# A nanobody against a RelE/ParE family toxin

The target was a type II toxin-antitoxin system RelE/ParE family toxin: MWEVKVGKDVLKRAEKLPPANRKKLLEFIRGLYVTPFPQGFDVVPVKGKKAKKFGKRGVYRVRIGDYRLIYTVNWEDRIISLVELNPRGRAYK

The starting nanobody, numbered sequentially along its chain, was: QVQLQESGGGLVQAGGSLRLSCKASGISFSSSLTTWYRQAPGKERELVALIAPGGITLTVDSVKGRFTISRDNVQNTVYLEMNNLKPEDTAVYYCNALDASSGREYWGQGTQVTVSS

This is the structural model for those sequences.
């Protein structure tokens, strides 16, 4: 089983999600305790400069409705950290 | 062998309260991810609340502020405190545990909660 750490900013934003998105996020989080890549979710790697700030950890993004969850995977320690939850298209505001 | 036993369901008037319990034997809730699910007739089973080994709790929006999940590691029991109950909370409530040591998932038999208007 994986250890899953949820950042304070992720918790705050999760409280403001529409109900369907919050349910989907909770299902995803539960899945992360079993595997870094839960079935039924569209997970893609995060590359470039954003990924490099997390060092040797794998960085991934998953779509939760109109939101994107960014998380890191420490394979050696078996720790998953949820670091960002942002609306899709936030960069175009 | 692992067993999860739910209790505390029943019939209650709208606006009332119930506390569900899930007692485990054969595993420790202190090292398990424990989830309450519910299933109403004709509907899919839905996640209601979870409590992680580290003590973090998460709830779905429809029960936020009304339901509280908690754990007593000494009694090896997980609770769902349900307040301000509504008819739409009527369902069979299931306890689920993902055990860290075995990697296995376990289910209780369920307890009926019926909320009358």
């Amino acid at each position: 089983m994986w250890e899953v750490k949820v950042g304070k900013d992720v918790l705050k934003r999760a409280e403001k999600l529409p109900p369907a998105n919050r349910k989907k996020l909770l299902e995803f989080i539960r899945g992360l305790y079993v595997t870094p890549f839960p079935q039924g979710f569209d997970v893609v790697p995060v590359k470039g400069k954003k990924a490099k700030k997390f060092g040797k950890r794998g960085v991934y993004r998953v779509r939760i409705g109109d939101y994107r969850l960014i998380y890191t995977v420490n394979w050696e320690d078996r720790i998953i950290s949820l670091v960002e939850l942002n609306p899709r298209g936030r960069a175009y505001k | 062998q692992v067993q999860l036993q739910e209790s505390g369901g029943g019939l209650v008037q709208a606006g009332g309260s119930l506390r569900l319990s899930c007692k485990a034997s054969g595993i420790s809730f202190s090292s398990s991810l424990t989830t309450w699910y519910r299933q109403a007739p004709g509907k899919e089973r839905e996640l209601v609340a979870l409590i992680a080994p580290g003590g973090i709790t998460l709830t779905v929006d429809s029960v936020k502020g009304r339901f509280t999940i908690s754990r007593d590691n000494v009694q090896n029991t997980v609770y769902l405190e349900m307040n301000n109950l509504k008819p739409e909370d009527t369902a069979v409530y299931y306890c689920n545990a993902l055990d860290a040591s075995s990697g296995r998932e376990y289910w209780g038999q369920g307890t009926q909660v019926t909320v009358s208007s």

Every structure and binding outcome here was predicted by computation, and none was measured.

## The CDR2 and CDR3 loops

The first round made three replacements in the binder: Thr59→Ser, Ala100→Arg and Gly103→Asn. Thr59 had a backbone hydrogen bond to target Arg22, Ala100 rested against target Met1, and Gly103 had no lasting contact.

The predicted effect on affinity was beneficial, and all three were carried forward as the running best. Ser59 and Arg100 preserved the old contacts, Asn103 hydrogen-bonded to the backbone of target Met1, and binder Ile56 reached target Val6. The new amide may have helped secure the target's N-terminus, though its contribution was not isolated.

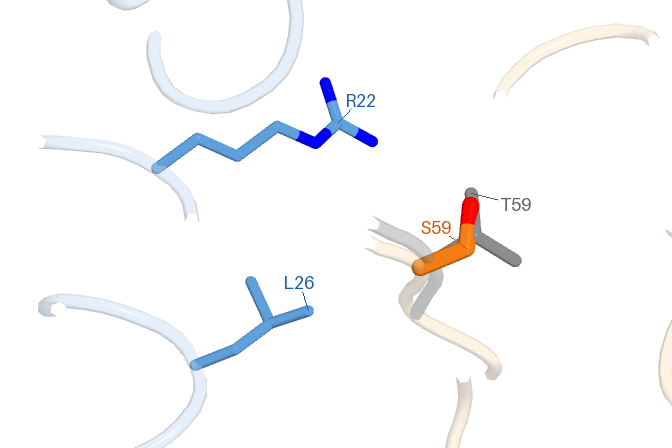
Thr59→Ser near target Arg22 and Leu26, with the old side chain gray, the new one orange and target residues blue. Throughout, dashed lines are the polar contacts of just the one model drawn; only those that persist from model to model count as bonds in the text.

Let's talk about Ala52→Leu, at a CDR2 position that lay against target Tyr33. It was predicted to help binding greatly, and it joined the running best.

Leu52 only brushed target Val4, Val6 and Tyr33. Meanwhile, binder Leu98 traded target Tyr33 for Arg30, and binder Arg100 gained contact with target Glu3. Leucine's light contacts hardly explained so large a gain, which may have come partly from this resettling of CDR3.

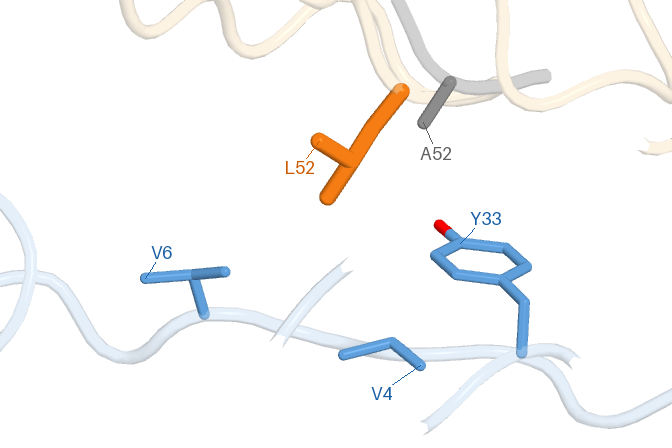
Ala52→Leu beside target Val4, Val6 and Tyr33.

Round three paired Ser59→Val with Leu98→Tyr. The serine's backbone bonded to target Arg22, and the leucine sat against target Met1 and Arg30.

The prediction classed this mutant as strongly affinity-reducing, so it was dropped. Val59 kept the backbone bond, while Tyr98 touched target Met1, Tyr33 and Val34 but left Arg30. The ring may have fitted less well than leucine, although valine could have shared the blame.

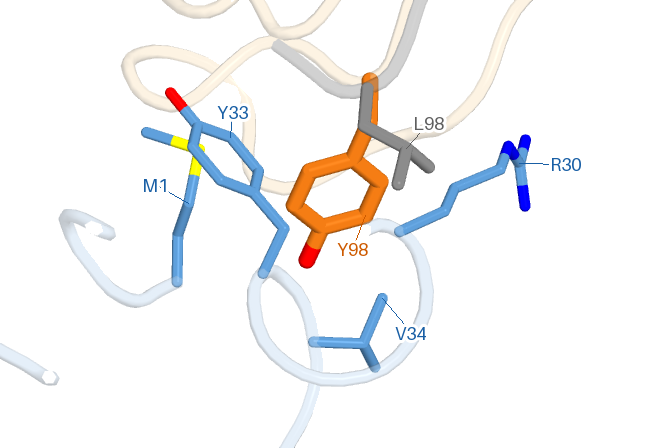
Leu98→Tyr among target Met1, Arg30, Tyr33 and Val34.

Round four combined Leu52→Ile, Leu98→Met and Asp99→Leu. Leu52 had grazed target Val4, Val6 and Tyr33, Leu98 had met target Met1 and Arg30, and Asp99 had just reached Met1.

As for this trio, the binder ended up with far worse modelled binding. Ile52 leaned on target Tyr33, Met98 moved to target Val34, and Leu99 found no steady partner. A hydrogen bond from binder Thr35 to target Arg30 did not compensate. All three new side chains were hydrophobic, suggesting that shape and placement mattered more than greasiness.

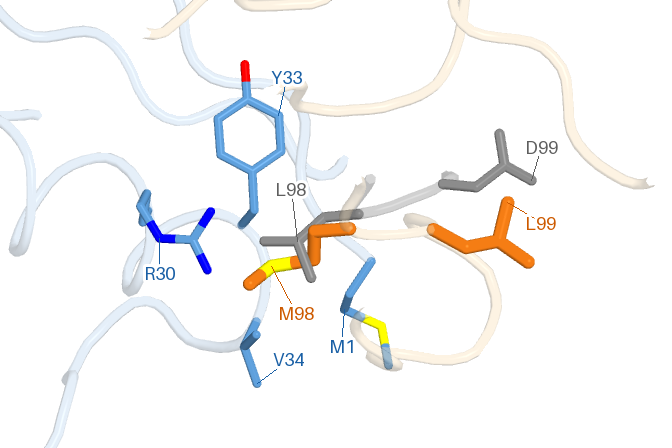
Leu98→Met and Asp99→Leu with target Met1, Arg30, Tyr33 and Val34.

Next came Leu98→Phe and Arg100→Ser. The leucine contacted target Met1 and Arg30, while the arginine lay along target Met1 and Glu3, forming a salt bridge with the latter.

Binding was computed for the pair, which hurt it badly. Phe98 turned to target Tyr33 and Val34, and Ser100 only skimmed Met1 and Tyr33. The binder's framework shifted too: Tyr37 and Asp61 lost packing against target Arg30 and Pro19, Val60 met target Arg22, and Lys64 exchanged a hydrogen bond to target Glu15's backbone for a salt bridge. A looser hold on the N-terminus plausibly let the whole binder move.

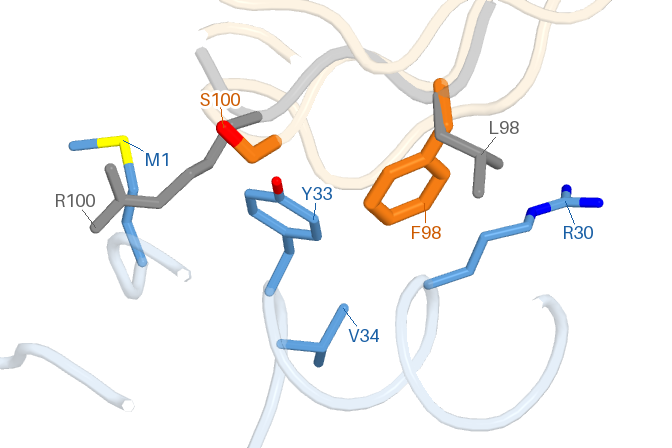
Arg100→Ser and Leu98→Phe near target Met1, Arg30, Tyr33 and Val34, with the old binder laid onto the new pose.

Round six tried Leu98→Trp alone, again replacing the contact with target Met1 and Arg30. The expected effect on affinity was severely detrimental.

Trp98 lay against target Tyr33 and Val34 instead, and binder Arg100 lost its packing with target Glu3. Here position 98 alone was responsible, probably because the indole could not occupy leucine's place and disturbed the neighboring loop.

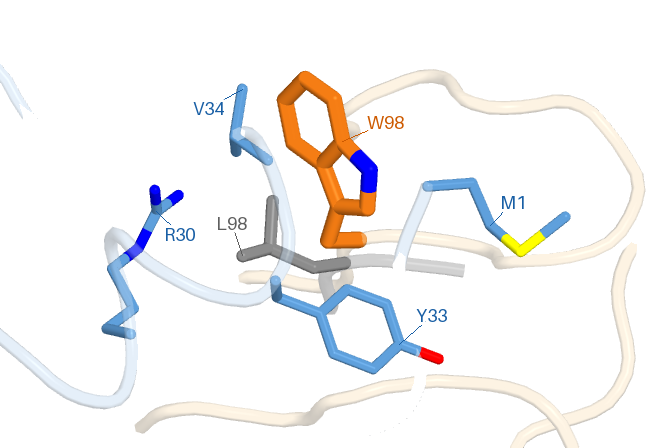
Leu98→Trp with target Met1, Arg30, Tyr33 and Val34.

Let's turn to Leu98→Gly, Asp99→Glu and Asn103→Lys. All three old residues reached target Met1: Leu98 while also touching Arg30, Asp99 faintly, and Asn103 by bonding to its backbone.

The set was predicted to hurt binding greatly. The backbones of Gly98 and Glu99 hydrogen-bonded to target Tyr33, and Lys103 merely rested on Met1. The new bonds apparently could not repay the loss of leucine's bulk and asparagine's bond.

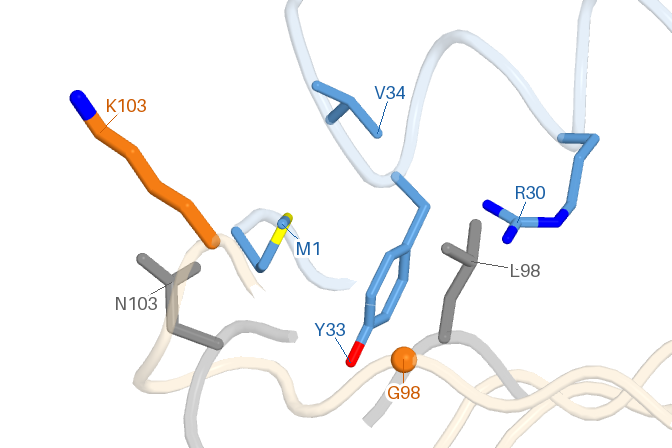
Leu98→Gly and Asn103→Lys with target Met1, Arg30, Tyr33 and Val34.

Round eight made Ser59→Lys and Arg100→Asn, at the backbone bond to target Arg22 and the contacts with target Met1 and Glu3, respectively.

This mutant's computed classification was strongly affinity-reducing. Lys59 only grazed target Arg22 and Leu26, and Asn100 scarcely reached target Met1, Trp2 and Tyr33. Loosening two separate parts of the interface probably accounted for the loss.

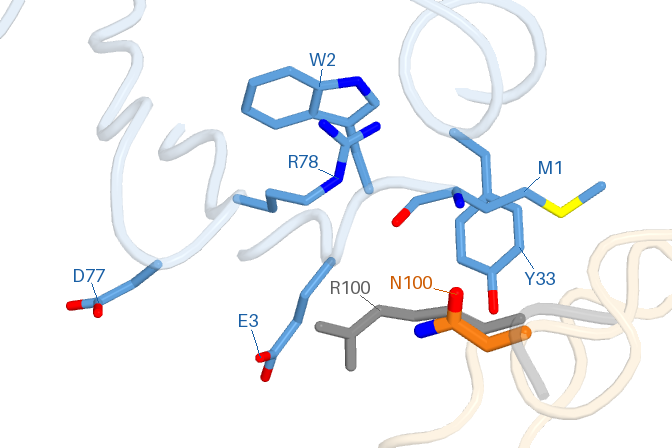
Arg100→Asn near target Met1, Trp2, Glu3 and Tyr33.

As for Asp99→Ser, at a residue in faint contact with target Met1, the binder was predicted to bind about as well as before, and the running best kept aspartate. Serine made the same faint contact, suggesting that the negative charge contributed little.

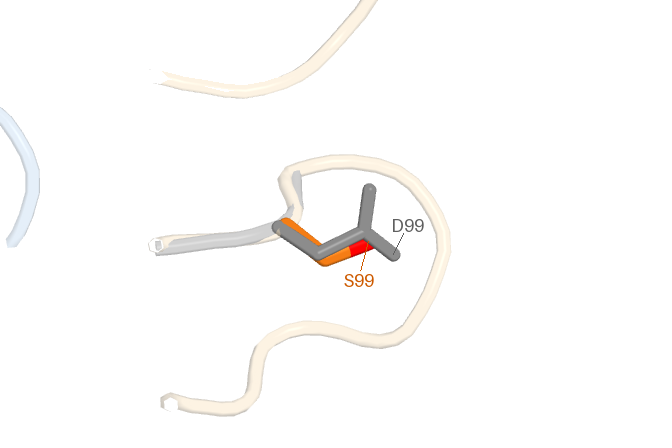
Asp99→Ser, with no target residue close enough to draw.

Round ten brought Leu52→Trp and Thr57→Met. The leucine lightly touched target Val4, Val6 and Tyr33, and the threonine just reached target Leu11.

Binding was modelled for these replacements, which hurt it greatly. Met57 remained marginal, yet Trp52 pressed against target Val6, Ile29 and Tyr33 and hydrogen-bonded to Tyr33 and the Val4 backbone. These richer contacts did not explain the result.

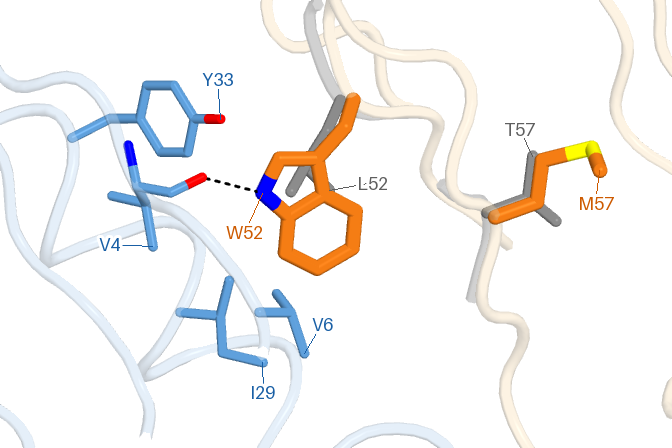
Leu52→Trp and Thr57→Met with target Val4, Val6, Ile29 and Tyr33.

## Around the target's Arg30 and N-terminus

Round eleven, still starting from the round-two design, made Thr35→Leu and Arg100→Leu. Thr35, in CDR1, grazed target Arg30, while Arg100 touched target Met1 and formed the salt bridge with Glu3.

The predicted effect on affinity was beneficial, and both entered the running best. Leu35 settled against target Arg30, Leu100 contacted target Met1, Trp2, Glu3 and Tyr33, and binder Asn103 added packing with Met1. Even charged residues offer hydrocarbon stretches to lean on, and the combined nonpolar contact seemingly outweighed the lost salt bridge.

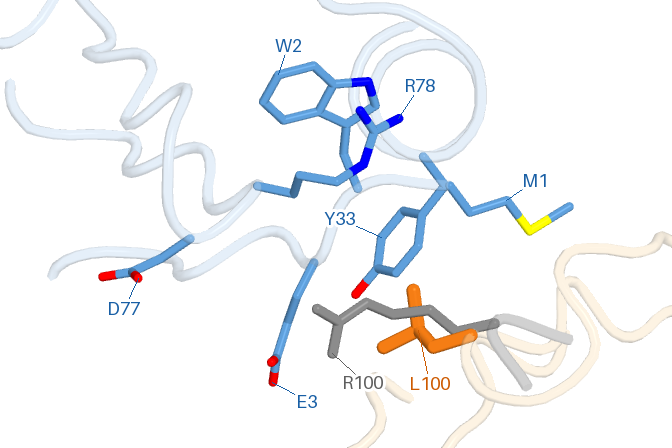
Arg100→Leu near target Met1, Trp2, Glu3 and Tyr33.

Let's consider Leu100→Trp and Asn103→Leu, which replaced that newly placed leucine and the amide bonded to target Met1's backbone. Together they were expected to hurt binding greatly.

Trp100 kept target Met1, Trp2 and Glu3 but lost Tyr33. Leu103 still touched Met1, but its side chain could not hydrogen-bond. Either loss might have mattered.

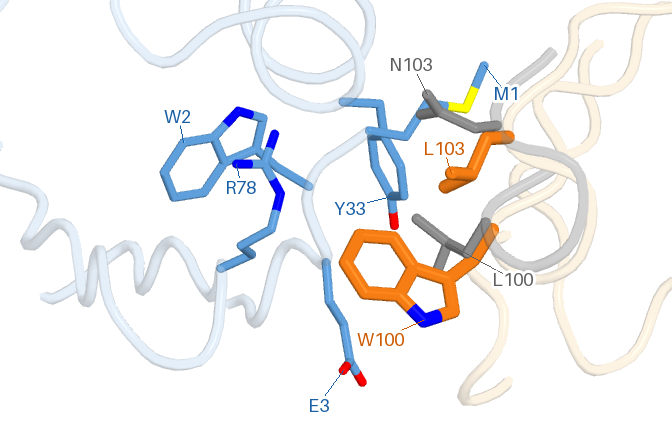
Leu100→Trp and Asn103→Leu near target Met1, Trp2, Glu3 and Tyr33.

Round thirteen made Leu35→Tyr, Leu52→Asn and Leu98→Phe. Leu35 and Leu98 both met target Arg30, Leu98 also met target Met1, and Leu52 brushed target Val4, Val6 and Tyr33.

The prediction classed the mutant as strongly affinity-reducing. The binder could not be placed reliably, so crowding by two rings around Arg30 remained only a guess.

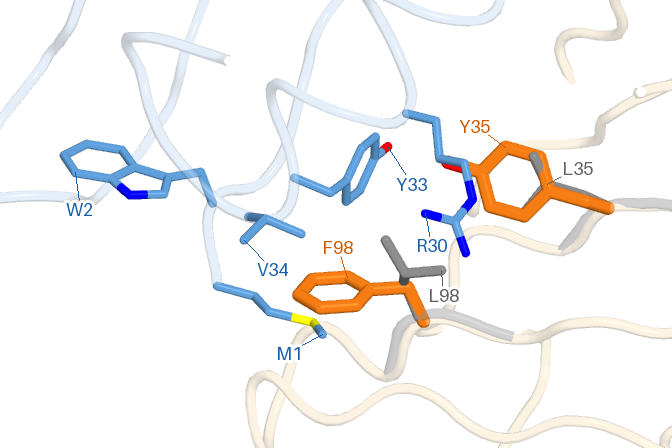
Leu98→Phe and Leu35→Tyr near target Met1, Arg30, Tyr33 and Val34, with the variant laid onto the earlier design's pose.

As for Arg104→Leu, at a CDR3 residue that skimmed target Met1, modelled binding ended up about the same, and arginine stayed. Leucine also only skimmed Met1, so this position probably lay too far out to matter much.

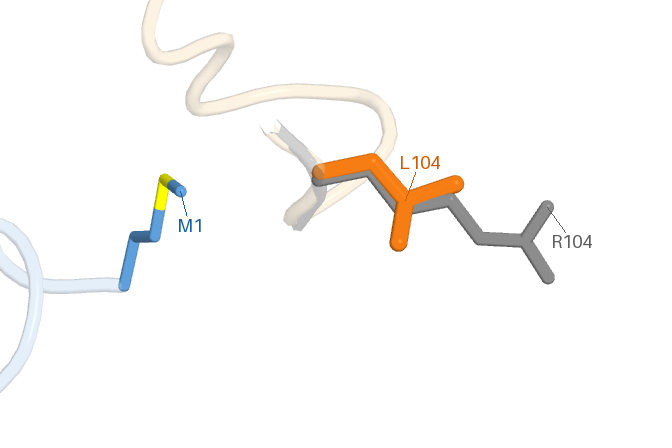
Arg104→Leu beside target Met1.

## The target's helical face and the rim of the interface

Round fifteen paired Leu50→Glu with Leu52→Phe in CDR2. Leu50 rested on target Leu26, and Leu52 grazed target Val4, Val6 and Tyr33.

Binding was computed for the pair, which hurt it badly. No trustworthy arrangement emerged. A carboxylate against a leucine would be costly to bury, though the larger ring at 52 might also have interfered.

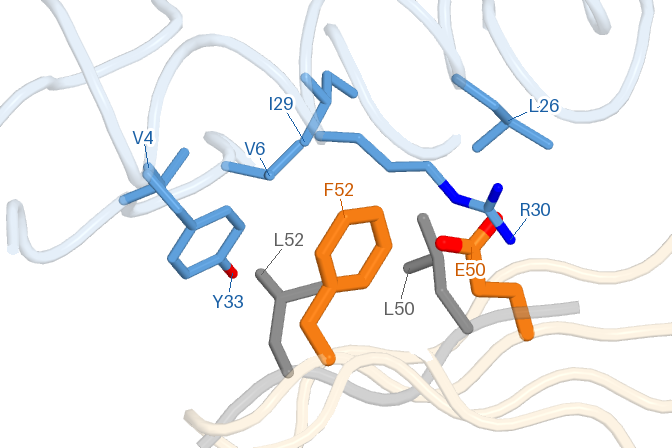
Leu52→Phe and Leu50→Glu with target Val4, Val6, Leu26, Ile29, Arg30 and Tyr33.

Then came Leu33→Asn, Ile56→Val and Asn96→Arg, one in each CDR. Binder Leu33 lay against target Arg30 and Tyr33, Ile56 touched target Leu11, and Asn96 hydrogen-bonded to target Arg30.

The expected effect on affinity was severely detrimental, and the pose was too uncertain to read. Arg96 may have repelled the target's arginine, while the other replacements removed nonpolar surface.

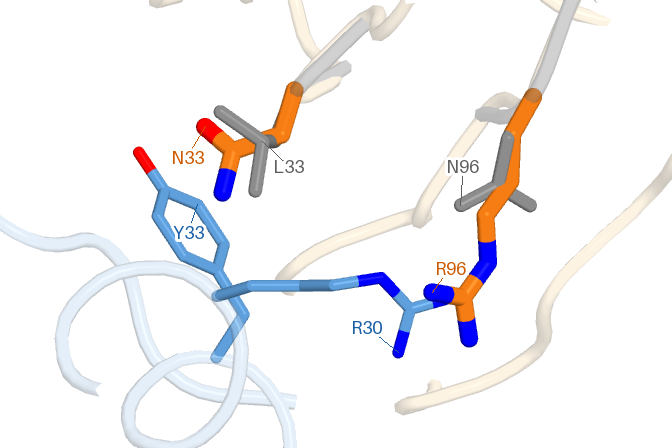
Leu33→Asn and Asn96→Arg near target Arg30 and Tyr33, with the variant laid onto the earlier design's pose.

Let's talk about Leu52→Arg, Leu58→Glu and Asn103→Val. Leu52 brushed target Val4, Val6 and Tyr33, Leu58 sat against target Leu11 and Leu26, and Asn103 touched and bonded to target Met1.

The combination was predicted to hurt binding greatly, and it gave no dependable pose. Two charges facing largely hydrophobic surface, plus the missing amide, offered a plausible but unconfirmed reason.

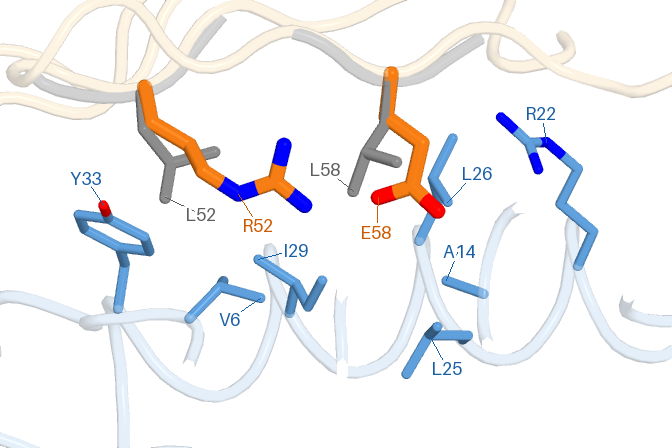
Leu58→Glu and Leu52→Arg near target Val6, Arg22, Leu26, Ile29 and Tyr33, with the variant laid onto the earlier design's pose.

Round eighteen made Asp99→Ile, where the aspartate only just reached target Met1. Binding was modelled for this replacement, which hurt it greatly.

Isoleucine made the same slight contact, so the contacts offered no explanation. Since serine had been tolerated, the loop may have needed a small polar residue here to keep its shape.

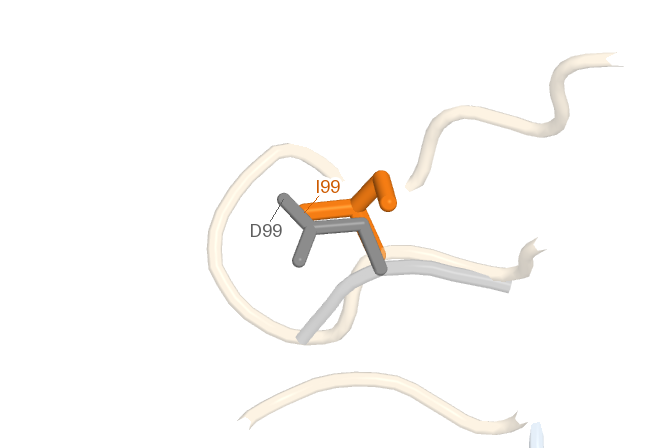
Asp99→Ile, with no target residue near enough to show.

## The interface as a whole

The best design came from round eleven and was predicted to bind far better than the start, with a confidently modelled interface. It carried Thr35→Leu, Ala52→Leu, Thr59→Ser, Ala100→Leu (by way of arginine) and Gly103→Asn.

Its sequence was: QVQLQESGGGLVQAGGSLRLSCKASGISFSSSLTLWYRQAPGKERELVALILPGGITLSVDSVKGRFTISRDNVQNTVYLEMNNLKPEDTAVYYCNALDLSSNREYWGQGTQVTVSS

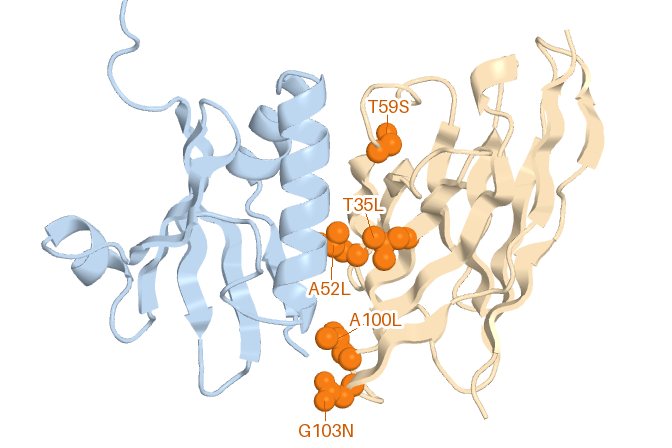
The whole final complex, with the target pale blue, the binder pale orange and side chains that differ from the start as orange spheres.

So what did this target want? The predictions favored medium-sized aliphatic side chains: binder Leu33, Leu35 and Leu98 around target Arg30, Leu100 across the target's N-terminus and Tyr33, and Leu52 near target Val4 and Val6. Binder Leu47, Leu50, Ile56 and Leu58 covered the patch formed by target Leu11 and Leu26. Single replacements supported leucine most directly at 52 and 98.

The favored design also kept polar partners: binder Tyr37, Asn96 and Glu105 for target Arg30, Asn103 for the backbone of target Met1, and the backbone of Ser59 for target Arg22.

The predictions disfavored tryptophan at binder position 98 and isoleucine at 99, where aspartate or serine served. With less certainty, because the replacements came in groups, they also argued against other departures from leucine at 52 and 98, acidic residues at 50 and 58, a positive charge at 96, small polar residues at 100, and giving up the amide at 103.